# Minibinder substitutions against FlgB

The target was the flagellar basal body rod protein FlgB from Spirochaetota.

Target sequence: MLFGTNSDFGKKMEIFRMSLQATSLRRQVIADNIANADTPFFKRAEVTFESQLKRALDSERKESFPALLTDKRHMAFEEYIDYRGVKPQIRIEYDSNYRNDKNNVDIDKEMTDATKNAMQYNALLEAYSRNIRILDTVMR

Starting binder: SSLKEEFKALLKEYDELVMDSGSMENLFNGVMVLNDVIEAVKDGDLEEAIALLKQGIEDLKNQ

Here is the predicted structure of the unmutated complex.
Amino acid sequence: MLFGTNSDFGKKMEIFRMSLQATSLRRQVIADNIANADTPFFKRAEVTFESQLKRALDSERKESFPALLTDKRHMAFEEYIDYRGVKPQIRIEYDSNYRNDKNNVDIDKEMTDATKNAMQYNALLEAYSRNIRILDTVMR
Amino acid sequence: SSLKEEFKALLKEYDELVMDSGSMENLFNGVMVLNDVIEAVKDGDLEEAIALLKQGIEDLKNQ
């Protein structure tokens, strides 16, 4: 395990920026799900990113075992994945039929996700606005 | 006094560009840039604060 102070910070910031792209795309997808909560046969979409990112990061941390018994199988299963290539993707959920109209939108969950998404935006806006106010005050 | 007025104008321009973008990425970058600007102002280095804002403005215009 390597400890990289400067490269580790830069990597965390890059991953955070990538996650903001996913969060921004989710805003659109959630709004579409809500708009179609009453559309017969509609299948909600979701944005996948974090699990793909985790798989890529895990591929960096896995080490080849000194292979007494399993190295052939481990070589086949331990492919490196570059996390910088991971992008948020829209995926349609084809769940079992929960509603008579074959729509799988759970409006309460979608509204909760919309609120969570808005809270993330507002937290950034608040932090940014605080910095503006500090500078306005100091330069008054 | 001239530097202070230049700073205020640049801060206003930067804020307008960030807020007009509607972008979470630009808000985040704005927090980080303005943290550096605040530190420069606290150190009394208004020329550095202005340089940081100019770079931030240029970066936003080149998106």

All structures and binding outcomes were predicted by computer modelling of the interface, and none was measured.

## Helix 2 and the target surface around Leu20

Trial 1 combined F28R and L46V, and the predicted effect on binding was strongly negative. Phe28, on binder helix 2, had lain against target Met13, Phe16, Arg17, Leu20 and Leu124. Arginine kept the two leucines and hydrogen-bonded to target Thr23 and Gln120, but left the other three residues. On helix 3, Val46 still touched target Met139, as leucine had. Putting a charge in a largely nonpolar site was the likelier cause, although the substitutions were not separated.

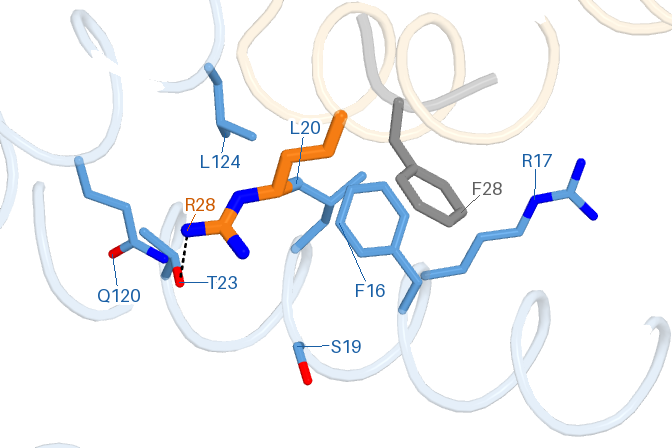
F28R near target Phe16, Leu20, Thr23 and Gln120, with the old side chain gray, the new one orange and target residues blue. These views use one predicted model apiece and draw its polar contacts as dashes; the text counts only contacts that most of the models share.

In trial 2, the E25I variant was expected to bind on par with the running best. Binder Glu25 had rested on target Leu20 and Gln21 and hydrogen-bonded to the latter. Isoleucine kept both contacts without the hydrogen bond, suggesting that the bond added little or that nonpolar contact made up for it. The starting design stayed in place.

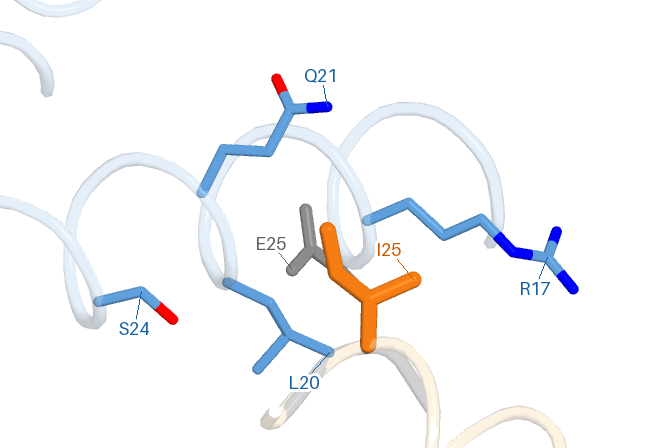
E25I beside target Arg17, Leu20, Gln21 and Ser24.

Trial 3 paired N29D with V31I, which made for a better predicted binder. Binder Asn29 had hydrogen-bonded to target Arg17, and the negatively charged aspartate formed a salt bridge there. Ile31 retained valine's contacts with target Ala127 and Tyr128 and its backbone hydrogen bond to Asn131, while the larger side chain also reached Leu124. Charge pairing, fuller packing or both could have helped. Both substitutions were carried forward in the new running best.

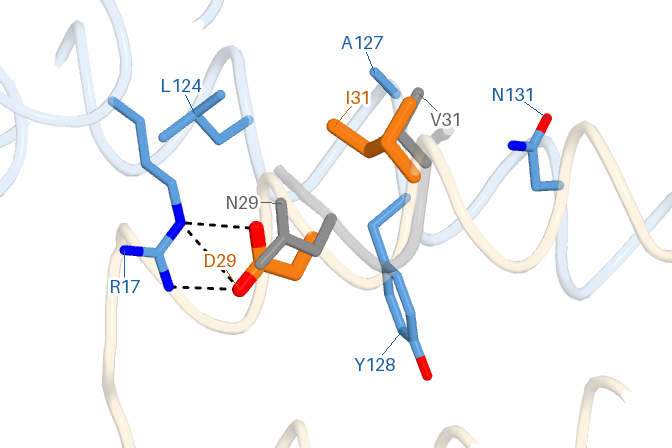
N29D and V31I with target Arg17, Leu124, Ala127, Tyr128 and Asn131.

In trial 4, the effect of M24S and F28L on modelled binding was negative. Binder Met24 had touched target Thr23, Tyr121 and Leu124; serine instead met Leu20 and made a backbone hydrogen bond with the target's Ser24. Binder Leu28 held target Phe16 and Leu20 but lost Met13 and Arg17. Both substitutions removed nonpolar bulk, which the new bond apparently could not replace.

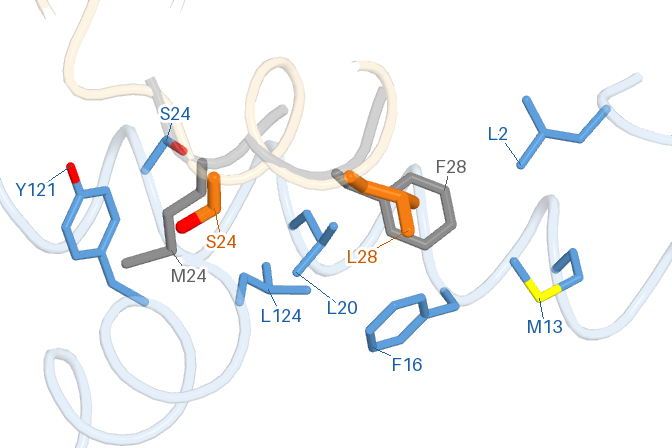
M24S and F28L among target Met13, Phe16, Leu20, Tyr121 and Leu124.

## The target's C-terminal helix and the interface edges

In trial 5, the variant with K4A and L46F was predicted to bind about as well as the running best. Lys4, on binder helix 1, had leaned on target Met139 and hydrogen-bonded to the backbone of Arg140, whereas alanine only grazed Met139. Binder Phe46 preserved leucine's contact with that methionine. This end of the interface seemed tolerant, unless the two changes offset each other. Neither was kept.

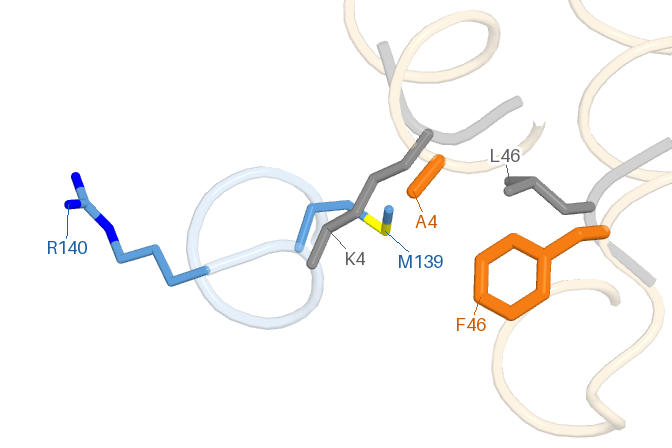
K4A and L46F near target Met139 and Arg140.

In trial 6, D15A made for a much worse binder in the prediction. Asp15, on helix 1, had hydrogen-bonded to target Tyr128 and packed against both Tyr128 and Ile132. Alanine left only a backbone hydrogen bond to Tyr128, and binder Leu11 also lost Ile132. As a lone substitution, this showed that the aspartate mattered, probably because it held helix 1 against that part of the target.

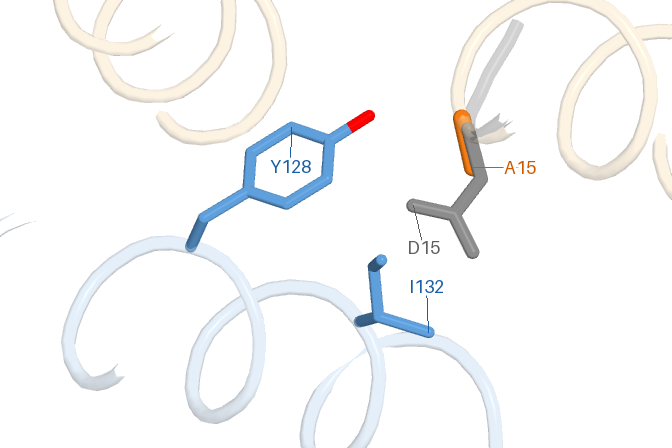
D15A facing target Tyr128 and Ile132.

Trial 7 introduced E25D and V41T, and their computed effect on binding was negative. In the running best, Glu25 touched target Arg17, Leu20 and Gln21 and hydrogen-bonded to Ser24. Aspartate, one carbon shorter, scarcely reached that surface. Binder Thr41 made contact with target Met139, which valine had only brushed. The lost reach at position 25 was a plausible cause, though a hydroxyl among nonpolar residues at position 41 may also have been costly.

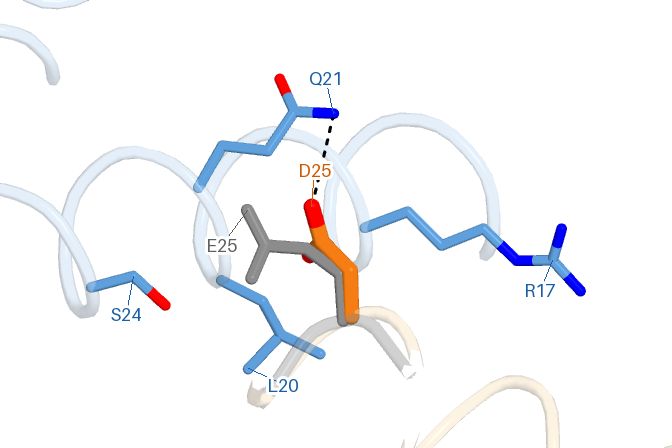
E25D alongside target Arg17, Leu20, Gln21 and Ser24.

In trial 8, the variant carrying D15H and L27D was expected to bind far more weakly than the running best. Binder His15 reproduced aspartate's contacts with target Tyr128 and Ile132. Leu27, on helix 2, had nestled among target Tyr121, Leu124, Leu125 and Tyr128, but aspartate packed only against Leu124 and hydrogen-bonded to Tyr121. Binder Met19 also lost target Leu125. Burying a carboxylate in this hydrophobic patch probably did most of the harm, although histidine could have contributed.

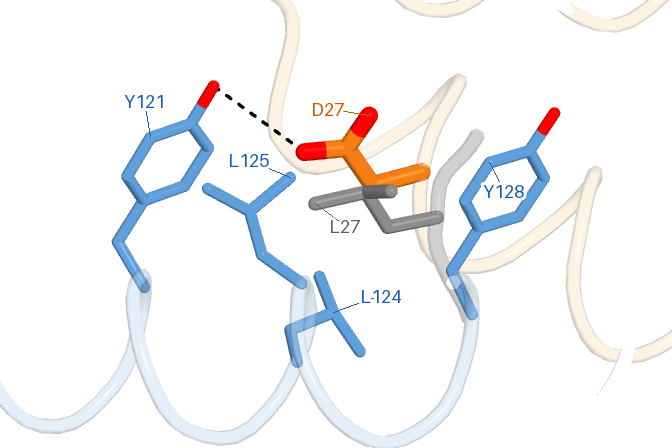
L27D among target Tyr121, Leu124, Leu125 and Tyr128.

In trial 9, K8Q made for an essentially unchanged binder in the model and was not kept. Like lysine, glutamine at this helix 1 position hydrogen-bonded to the backbone of target Met139, although it no longer packed against that residue. A neutral hydrogen-bond donor therefore seemed sufficient.

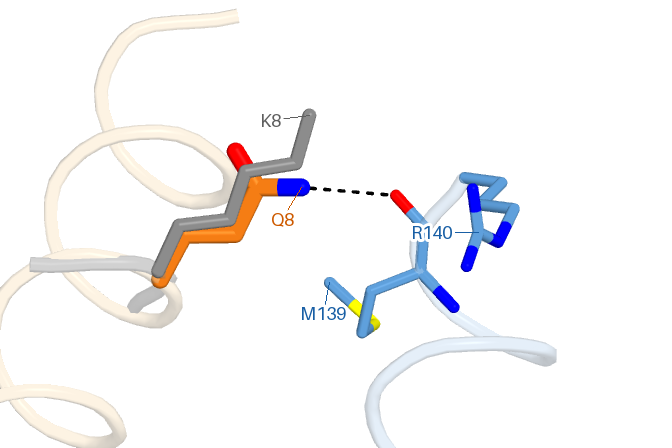
K8Q next to target Met139 and Arg140.

## Around target Tyr128

Trial 10 joined K4Y with V18R, and the predicted effect on binding was strongly negative. Binder Lys4 had contacted target Met139 and Arg140, and Val18 had rested on Tyr128. The variant could not be placed reliably on the target, so its contacts were unknown. Since position 4 had already tolerated alanine, a long, charged arginine beside Tyr128 was the stronger suspect, but the bulky tyrosine could not be excluded.

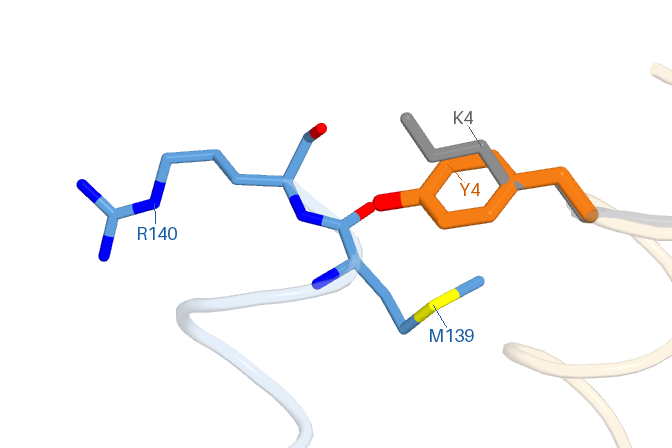
K4Y overlaid on the earlier design's pose, near target Met139 and Arg140.

In trial 11, the G30W variant was predicted to bind much more weakly than the running best. Gly30, on helix 2, had made only marginal contact with target Tyr128. No dependable arrangement of the complex emerged, leaving no new contacts to explain the loss. There may have been no room for an indole ring, either against the target or between the binder's own helices.

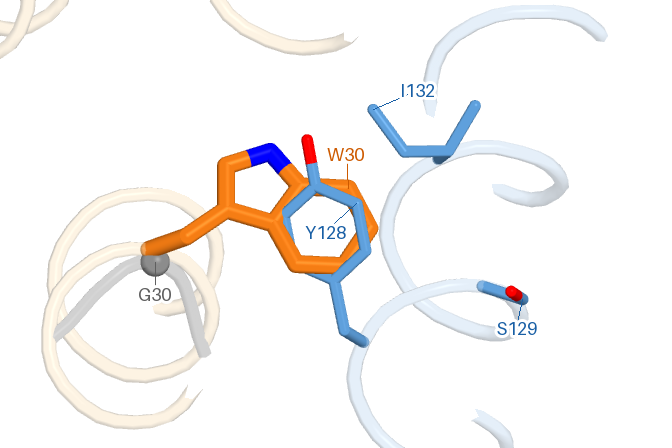
G30W superimposed on the earlier design's pose, with target Tyr128, Ser129 and Ile132.

## The target's Arg17 patch and the central helix contacts

In trial 12, D29N and L34M made for a worse predicted binder. Returning binder position 29 to asparagine removed the salt bridge and left little contact with target Arg17. Binder Met34 kept leucine's contacts with target Tyr128, Asn131 and Ile132 but lost Leu135. The result fitted a useful role for the salt bridge, although poorer packing at position 34 could also have explained it.

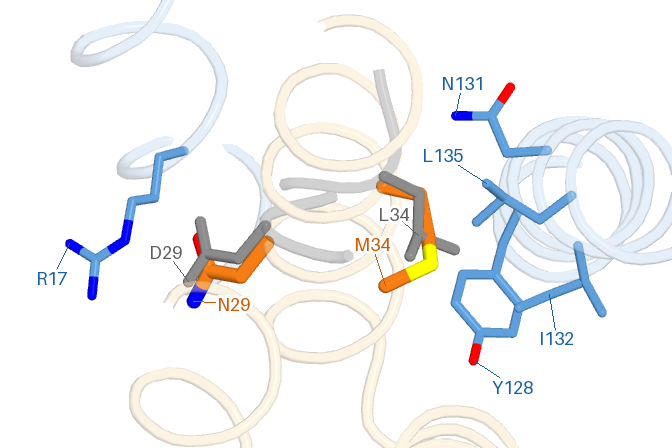
D29N and L34M with target Arg17, Tyr128, Asn131, Ile132 and Leu135.

In trial 13, the effect of F28L and D29Y on computed binding was strongly negative. Binder Leu28 this time touched the same four target residues as phenylalanine. Tyr29 replaced the salt bridge to target Arg17 with a hydrogen bond, while binder Glu25 paired with that arginine and let go of target Leu20 and Ser24. The contacts did not fully explain so large a drop. Leucine may have filled its site less well, and tyrosine may have suited Arg17 less than a compact acid did.

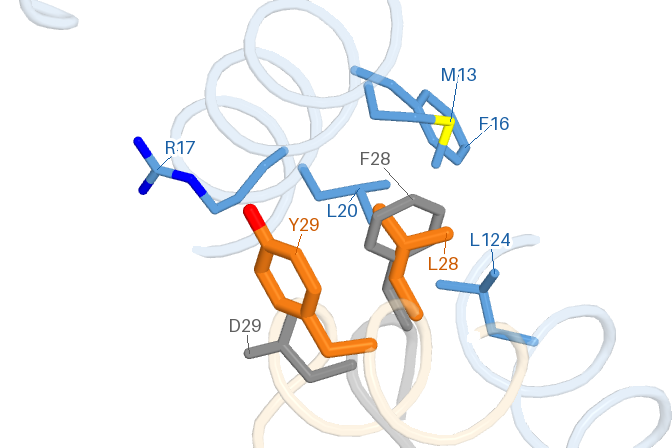
F28L and D29Y against target Met13, Phe16, Arg17 and Leu20.

In trial 14, the variant with K4T and M19R was expected to bind comparably to the running best, and it was not adopted. Binder Thr4 still touched target Met139 but lacked the hydrogen bond to Arg140. On helix 1, Met19 had lain against target Leu125 and Tyr128; arginine kept Tyr128 and traded Leu125 for a hydrogen bond to Ser129. Its long aliphatic stem may have stood in for methionine while its charged tip found a polar partner.

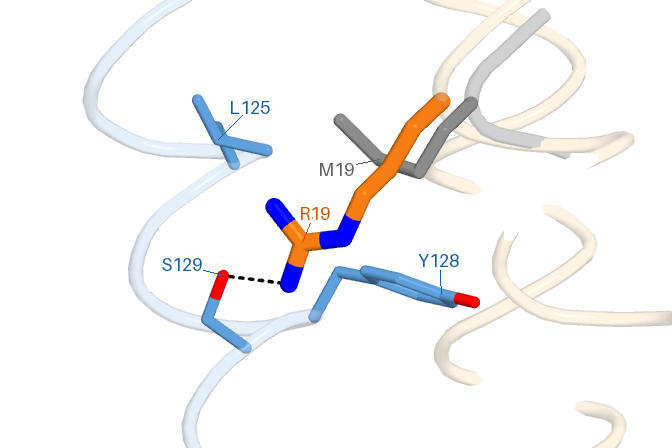
M19R beside target Leu125, Tyr128 and Ser129.

In trial 15, F28K made for a far worse modelled binder. The phenyl ring had covered target Met13, Phe16, Arg17 and Leu20, and the lysine variant yielded no trustworthy bound structure. This substitution isolated the importance of binder position 28. A flexible cation presumably suited neither the nonpolar surface nor the neighbouring target Arg17.

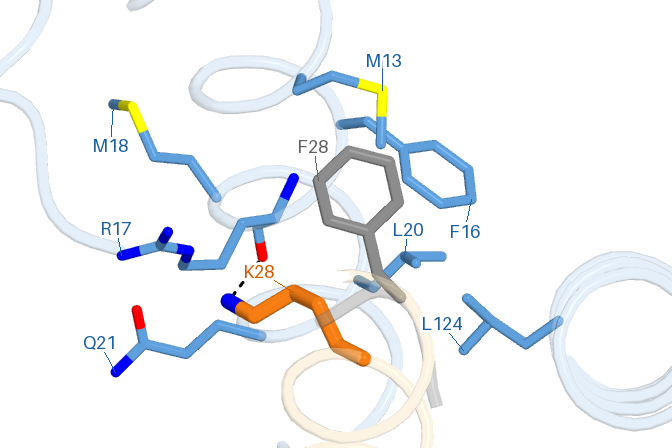
F28K near target Met13, Phe16, Arg17 and Leu20.

Trial 16 applied E25I to the running best, and the predicted effect on binding was positive. Isoleucine kept target Leu20 and Gln21 while giving up glutamate's contact with Arg17 and hydrogen bond to Ser24. Binder Met24 regained target Gln120, and binder Val41 regained Met139. The same substitution had been neutral in trial 2, before Asp29 and Ile31 were present. One possible reason was that Glu25 now competed with Asp29 for target Arg17, so that a nonpolar replacement relieved the crowding of negative charges. E25I was kept.

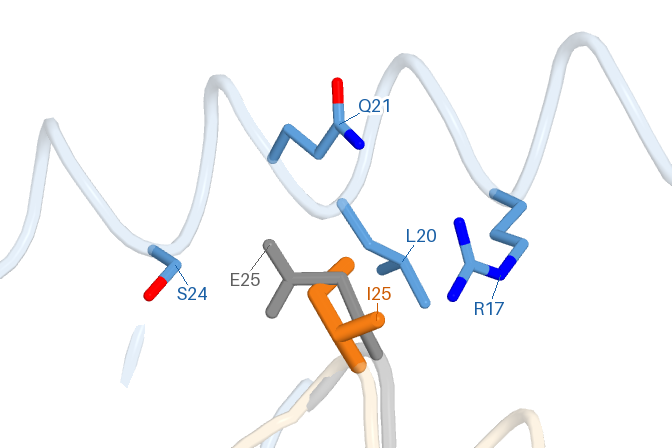
E25I with target Arg17, Leu20, Gln21 and Ser24.

## The whole interface

The best design overall carried E25I, N29D and V31I, and its predicted binding was far better than that of the starting design.

Final binder: SSLKEEFKALLKEYDELVMDSGSMINLFDGIMVLNDVIEAVKDGDLEEAIALLKQGIEDLKNQ

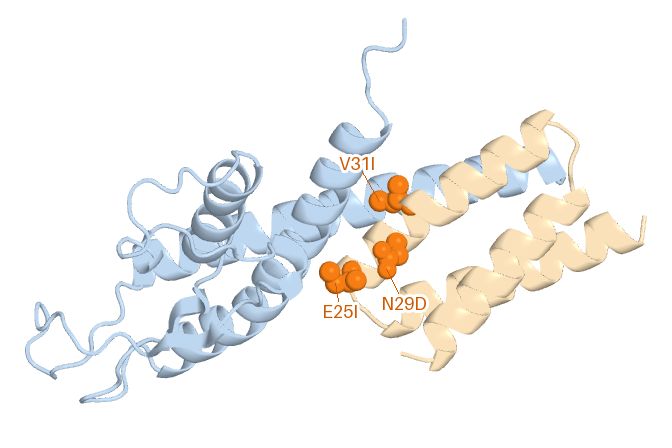
The final complex, with the target pale blue, the binder pale orange and the side chains changed by E25I, N29D and V31I as orange spheres.

The predictions favored a broad hydrophobic face on binder helix 2. Phe28 covered the target patch from Met13 to Leu20, while Met24, Leu27, Ile31 and Leu34 followed the target helix from Tyr121 to Leu135. They also favored two short acids, Asp15 facing target Tyr128 and Asp29 facing Arg17, and a nonpolar Ile25 once Asp29 and Ile31 were in place. Binder positions 4, 8, 19 and 46 tolerated some changes.

The models argued against a positive charge at binder position 28, tryptophan at 30 and alanine at 15. With less certainty, because the evidence came from paired substitutions, they also disfavored charge at 18 or 27, smaller side chains at 24, 25 or 28, and loss of the acid at 29. New hydrogen bonds seldom made up for lost hydrophobic packing.